# Shaping a minibinder against RNA polymerase subunit sigma-70

Target, sigma-70 from Gammaproteobacteria (possibly a single domain): MPGLAERDEKSFNRLVQTYYGSMLGLARTIVGEAIADEVVQEAWVSIYRALPKFEGRSSLKTWILRITANEAKTRLRKESRTISLEQFDNGGEGILANRFNNQGAWQAPPGAWHEESPETLLINTEMGDCIEHTLHHLPDLQQAVFALKDLDGNSFEAICNILDISSSNARVLLHRARVSLFGKIEHFQETGEC

Starting binder, 88 residues: EEEEEEEKAKEMKEALDHLIQLYKELFYPSLPSFLSDDDDDDDDDDDDDEIDELISSVIRVILSVTKGDEEYKAAYPDLLRMLRRRSQ

Predicted starting complex, target first:
């Protein structure tokens, strides 16, 4: 009787396909683009080990995202120490290397890797680029709350669980993120500049 | 070909301008009333949750528009109707 919590690799692969995008989006908000794929891989290892113990006190999505956030926070602390020692590392080459390494390092189904192809990104507008730029420059926690609430549609209760923050803190952070975003959108509409 | 892209860009810009204006009416009320408020005046958060859902809907429509996704055309009229009722 194979099930999601057991050893059925087909069910586990479907779980990965279902939540990979949300996990990657969240991880990017916490640790940035360069190491987000590694964080997601580490999160899946933790999820796989912990899945038989999942008791359903939260939705499966919330539980998965909480593990992802915890892995991202742990990795952020390690990278902050490393970055302070190696701040002059080559950023441009790192971006390209991370792109190829991440595709080869994780055993996701091929379709999941290709759903976010570079051709899809070529149809984005200048406003879309401005929005993404603005979001990436928000403080990490503001960015995470915004992504979970306004991009991924999670409730405040889920966000508090995922990020381990209070409801009042989540609402303040969301307000600040929205003010920043709409201020930039308005500026772009008036001037053409982000 | 270029005429179709220019038509979409104009339609997109008009929708974004409208959504930004409605967001400002919903989210940025008069500055003095917001600066003097505190959240403990709200004994029931049903209105706040409705406003947050409306703002989230506006944001998702804006993102759909900026990515060239046609799905905003189905959601945009309903969103405008809801926002007009609230701003009465």
């Amino acid at each position: 009787m194979p099930g999601l919590a057991e050893r059925d690799e087909k069910s586990f692969n479907r779980l990965v396909q279902t939540y990979y995008g949300s996990m990657l989006g969240l991880a990017r908000t916490i640790v940035g683009e360069a190491i987000a794929d590694e964080v997601v891989q580490e999160a899946w290892v933790s999820i796989y080990r912990a899945l038989p113990k999942f008791e359903g006190r939260s939705s499966l999505k919330t539980w998965i995202l909480r593990i992802t956030a915890n892995e991202a926070k742990t990795r952020l602390r390690k990278e902050s120490r490393t970055i302070s020692l190696e701040q002059f590392d080559n950023g441009g080459e790192g971006i390209l290397a991370n792109r190829f390494n991440n595709q080869g390092a994780w055993q996701a189904p091929p379709g999941a890797w290709h759903e976010e192809s570079p051709e899809t990104l070529l149809i984005n507008t200048e406003m879309g680029d401005c929005i993404e730029h603005t979001l990436h420059h928000l403080p990490d926690l503001q960015q995470a709350v915004f992504a979970l609430k306004d991009l991924d549609g999670n409730s405040f209760e889920a966000i508090c669980n995922i990020l381990d923050i209070s409801s009042s803190n989540a609402r303040v952070l969301l307000h600040r993120a929205r003010v920043s975003l709409f201020g930039k959108i308005e500026h772009f509409q008036e001037t053409g500049e982000c | 070909e270029e005429e179709e892209e220019e038509e979409k860009a104009k339609e997109m810009k008009e929708a974004l301008d409208h959504l930004i204006q409605l967001y400002k009416e919903l989210f940025y009320p008069s500055l003095p009333s917001f600066l003097s408020d505190d959240d403990d005046d709200d004994d029931d958060d049903d209105d706040d949750d409705e406003i947050d859902e409306l703002i989230s809907s506006v944001i998702r429509v804006i993102l759909s528009v900026t990515k060239g996704d046609e799905e905003y055309k189905a959601a945009y009229p309903d969103l405008l109707r809801m926002l007009r009722r609230r701003s009465q």

The target site was mostly helical. It combined hydrophobic residues, including Met127, Ile131, Val179, Phe182 and Ile185, with charged ones such as Asp150, Arg171 and Arg178. The starting binder met it with helices 1 and 3. Below, residues numbered above 100 belong to the target and all others to the binder. Every structure and binding effect described here was computed, not measured.

## Helix 3 and the start of helix 1

Round 1 paired K8N with D52S, and per the model they probably raised affinity. Position 8 had no lasting target contact as either residue. Asp52, in helix 3, had lain against Phe156 and formed salt bridges with Arg171 and Arg178. Ser52 gave these up, keeping the backbone hydrogen bond to Arg178 and making another hydrogen bond to it. A small, neutral hydroxyl may have fitted better than a carboxylate, though neither mutation was tested alone. Both entered the parent sequence, the best design so far, on which each new round was built.

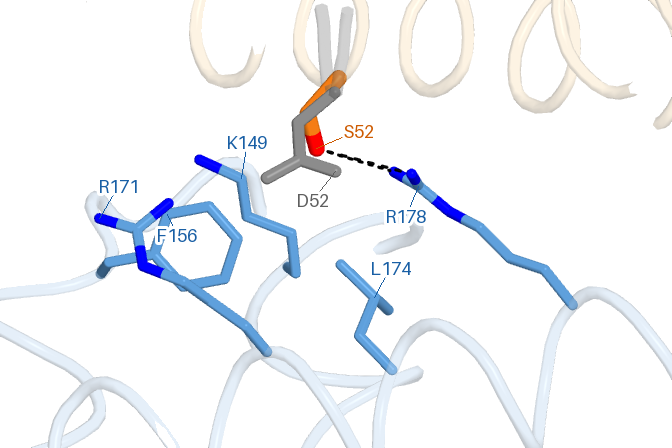
D52S, with the old side chain in gray, the new one in orange, and target residues including Phe156, Arg171 and Arg178 in blue. Throughout, dashed lines are the polar contacts of just the one model drawn; a bond that most other predictions lack is treated as absent in the text.

In round 2, the M12Q and I62Q variant had far lower predicted affinity than the parent sequence. Met12 had only grazed Leu121 and Asn124, while Ile62 had rested on Phe182. The variant could not be placed reliably, so its contacts were unknown. Loss of hydrophobic surface was a plausible cause, but could not be pinned on either position.

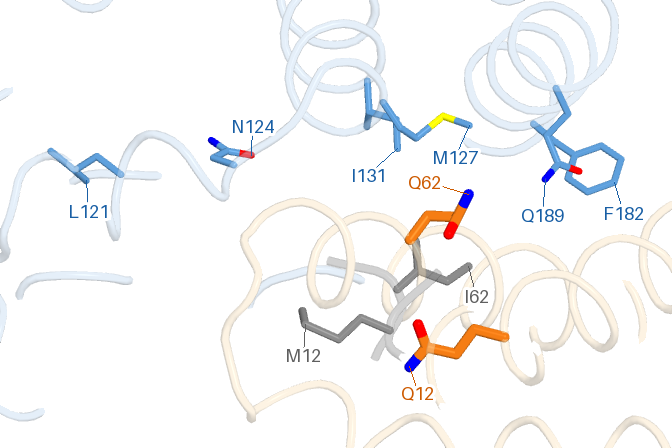
M12Q and I62Q, shown with target residues including Leu121, Asn124 and Phe182.

The round 3 mutant, S52M, was classed by the prediction as affinity-reducing. Methionine reached Phe156 and kept the backbone hydrogen bond to Arg178, but lost serine's additional one. Both aspartate and methionine had touched Phe156, which suggested that this contact mattered less than having a compact, neutral partner for Arg178.

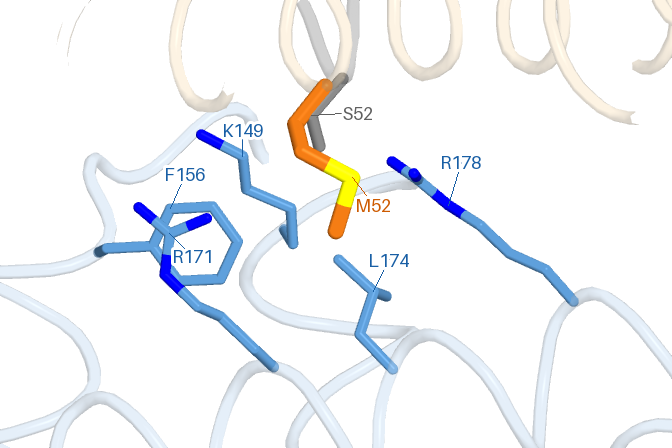
S52M among target Phe156, Arg171 and Arg178.

According to the model, K67I in round 4 probably lowered affinity sharply. Lys67 had no persistent target contact in the parent sequence, whereas Ile67 settled against Gly128 and Glu132, and the binder shifted. Ile20 gained contact with Met127, and Val65 and Tyr72 hydrogen-bonded to the target backbone. Meanwhile, Asp17 lost its hydrogen bond to Gln189 and Thr66 left Met127. The new contacts apparently came at the price of a poorer overall fit.

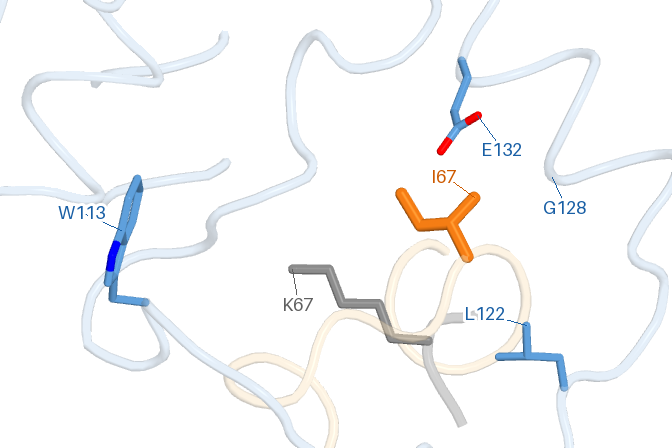
K67I with target Trp113, Leu122, Gly128 and Glu132.

Round 5 combined A9L and I55Q, giving predicted affinity similar to that of the parent sequence, which was retained. Ala9 had brushed Leu121, and Leu9 found no regular partner. Gln55 packed against Arg178, as isoleucine had, and added a hydrogen bond to it. Elsewhere, Pro32 met His175 while Phe27 lost Val179. Glutamine seemed tolerable here, at least alongside A9L.

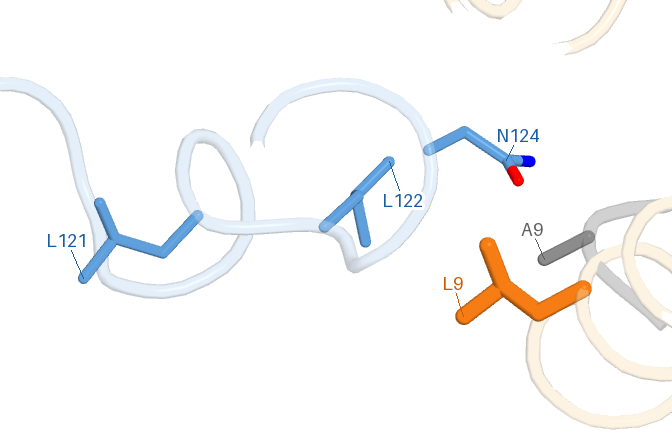
A9L with target Leu121, Leu122 and Asn124.

Round 6's I55N was computed to be strongly affinity-reducing. Asparagine scarcely reached Arg178, against which isoleucine had packed. Phe27 again lost Val179, but that had also happened without a net penalty in round 5. The likelier explanation was that asparagine, one methylene shorter than glutamine, offered too little surface to the arginine.

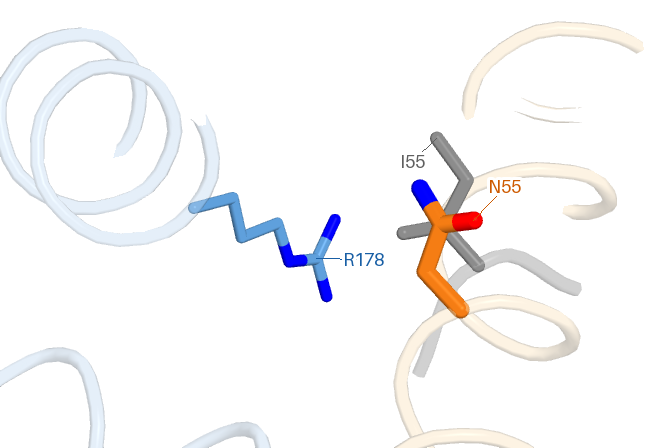
I55N beside target Arg178.

## The end of helix 1 and the adjoining loop

In round 7, the model indicated that F27I probably boosted affinity. Phe27 had lain on His175 and Val179, whereas Ile27 sat on Val179 and Phe182. Its neighbors adjusted: Tyr23 gained packing with Arg178, and Lys24 and Tyr28 with Phe182. Lys24 stopped packing against Glu186, and Ile59 and Ile62 left Phe182. The smaller, branched side chain may have let helix 1 close around that aromatic ring. F27I was carried forward.

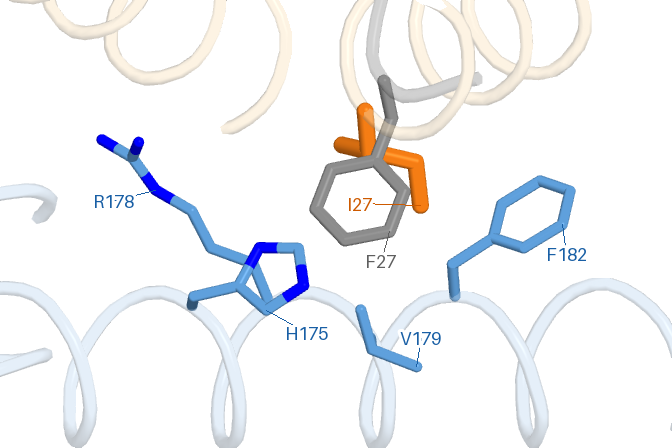
F27I with target His175, Arg178, Val179 and Phe182.

The round 8 variant, L31R, had higher predicted affinity than the parent sequence and replaced it. Neither leucine nor arginine at this loop position held a contact with the target, and Ser56 lost its hydrogen bond to Arg178. The contacts did not explain the gain.

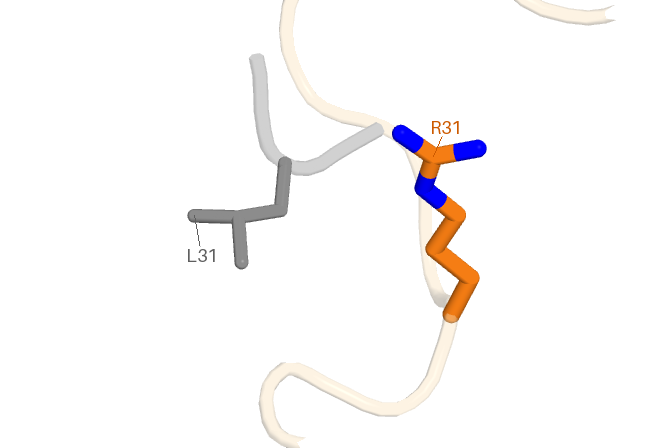
L31R, with the earlier binder superimposed on the variant's pose and no target residue near enough to draw.

## Along the two contact helices and the loop

L63I, in round 9, was classed as roughly affinity-neutral in the prediction and was not kept. Leu63 had packed against Ile131, while its isomer only skimmed Ile131 and Leu151. Ser56 and Arg60 both gained packing with Asp150, perhaps offsetting the looser hydrophobic fit.

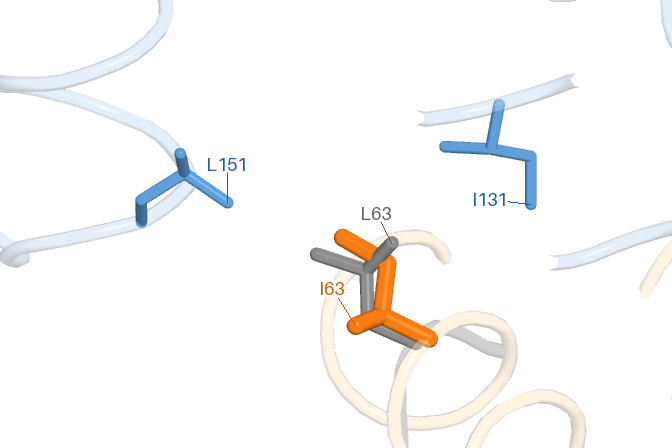
L63I with target Ile131 and Leu151.

Round 10 joined D17Y and R60Q, which by the model's estimate probably lowered affinity. Position 17 made only glancing contact with Gln189 before and after, and Gln60 preserved arginine's hydrogen bond to the Asp150 backbone. These unchanged contacts left the decline unexplained, and neither mutation could be singled out.

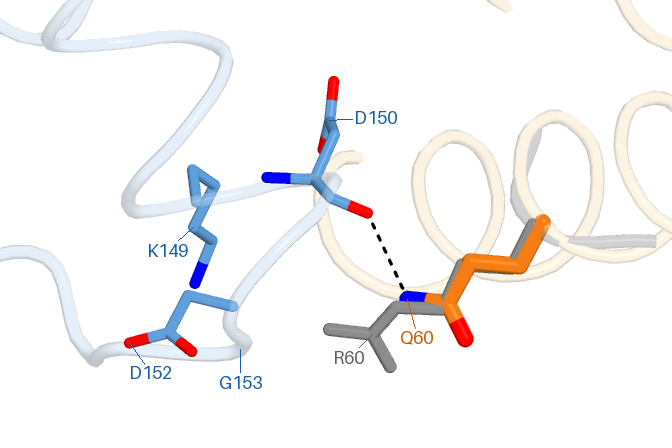
R60Q with target Lys149, Asp150, Asp152 and Gly153.

For R60S in round 11, predicted affinity was similar to that of the parent sequence, so Arg60 stayed. The short serine lost the hydrogen bond to the Asp150 backbone and formed nothing lasting in its place. That bond therefore appeared dispensable.

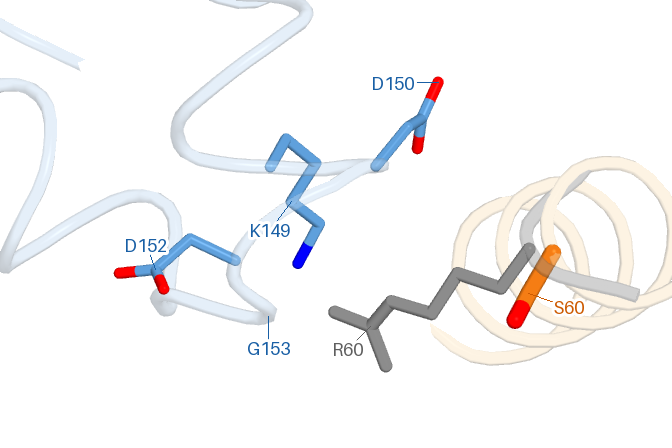
R60S with target Lys149, Asp150, Asp152 and Gly153.

The round 12 double mutant, K24E with E53D, was computed to be about affinity-neutral and was set aside. Glu24 still leaned on Phe182, but put a negative charge near Glu186, where lysine had formed a salt bridge. Asp53 preserved glutamate's salt bridge to Lys149, and Tyr28 gained contact with Val179. Packing at position 24 may have mattered more than charge, although the other changes could have masked a cost.

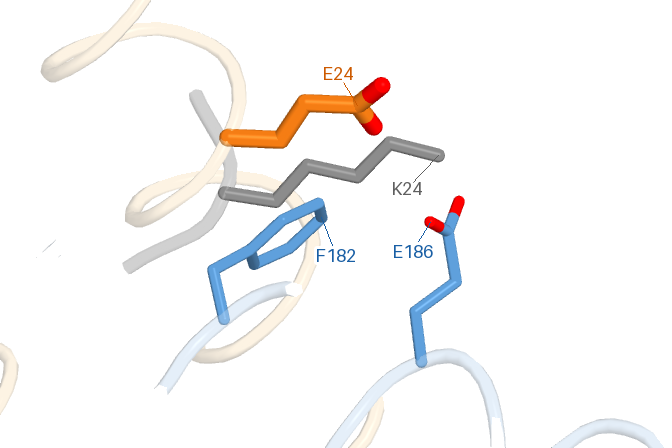
K24E with target Phe182 and Glu186.

Per the model, I20F and L63Y together probably weakened binding in round 13. Phe20 touched the same residues as isoleucine: Met127, Ile185 and Gln189. Tyr63 kept Ile131 and added a hydrogen bond to Glu132. Lys67 also bridged to Glu132, and the Val65 backbone bonded to Asn124, but Tyr23 lost Ile185 and Glu5 approached the like-charged Glu119. One or both larger rings may have disturbed the surrounding fit.

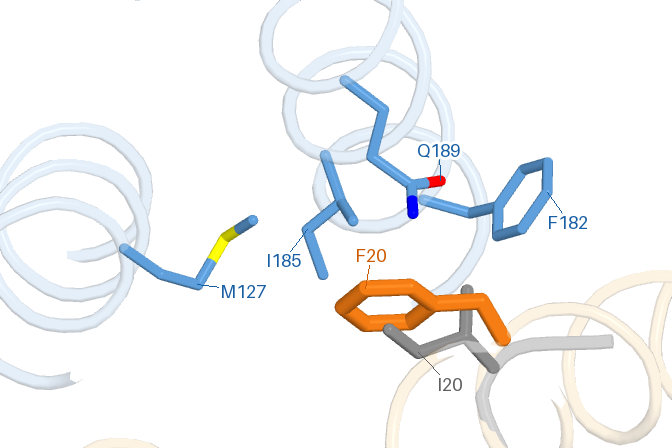
I20F with target Met127, Phe182, Ile185 and Gln189.

The S30E variant of round 14 roughly matched the parent sequence in predicted affinity and was not adopted. Neither residue at this loop position engaged the target consistently, so the added charge presumably had little to act on.

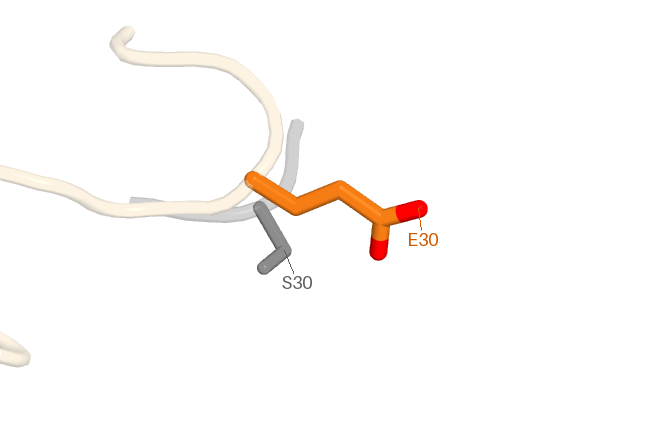
S30E, with no target residue close enough to be shown.

The round 15 mutant, I55R, was predicted to be strongly affinity-reducing. Ile55 had packed against Arg178, but the variant gave no trustworthy bound arrangement. Repulsion between the two arginines was a reasonable inference. Taken with glutamine and asparagine, this suggested that position 55 needed an uncharged side chain able to lie along Arg178.

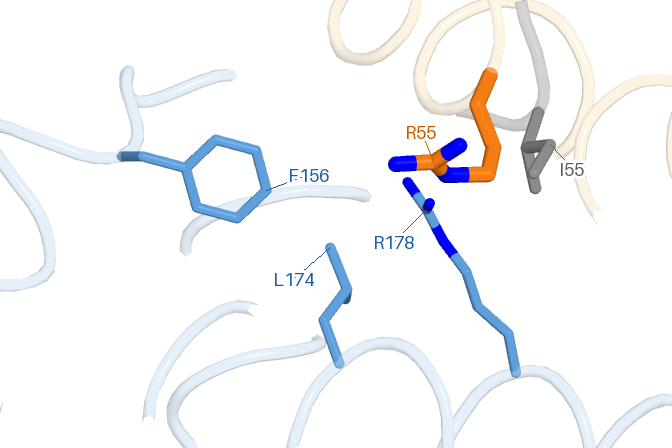
I55R, overlaid on the earlier design's pose, with target Phe156, Leu174 and Arg178.

## The whole interface

The best design carried K8N, F27I, L31R and D52S. Its predicted binding was far better than the starting binder's, and its interface was modelled with confidence.

Final sequence: EEEEEEENAKEMKEALDHLIQLYKELIYPSRPSFLSDDDDDDDDDDDDDEISELISSVIRVILSVTKGDEEYKAAYPDLLRMLRRRSQ

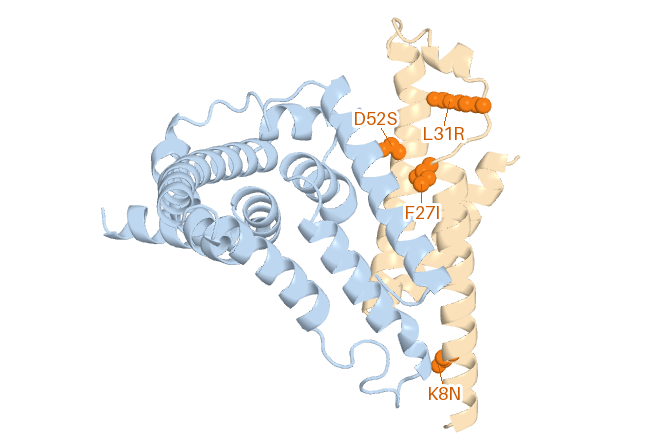
The final complex, with the target in pale blue, the binder in pale orange and the side chains changed from the start as orange spheres.

The predictions favored a binder whose helix 1 covered the target's hydrophobic surface: aliphatic Leu16 and Ile20 on Met127, aromatic Tyr23 across Arg178, Leu181, Phe182 and Ile185, and Lys24, Ile27 and the adjoining Tyr28 around Phe182. At position 27, branched isoleucine was preferred to phenylalanine.

On helix 3, they favored a small, neutral hydrogen-bonding residue at 52 and an uncharged packing residue at 55, both facing Arg178. Aliphatic Ile59 and Leu63 covered Phe146 and Ile131, while acidic Asp49 and Glu53 paired with Arg171 and Lys149. Arginine was preferred at loop position 31 for no evident reason, and positions 24, 30, 53 and 60 tolerated some change.

The predictions argued against asparagine or arginine at 55, methionine at 52 and isoleucine at 67. They also disfavored three pairs of mutations: glutamines at 12 and 62, aromatic rings at 20 and 63, and D17Y with R60Q.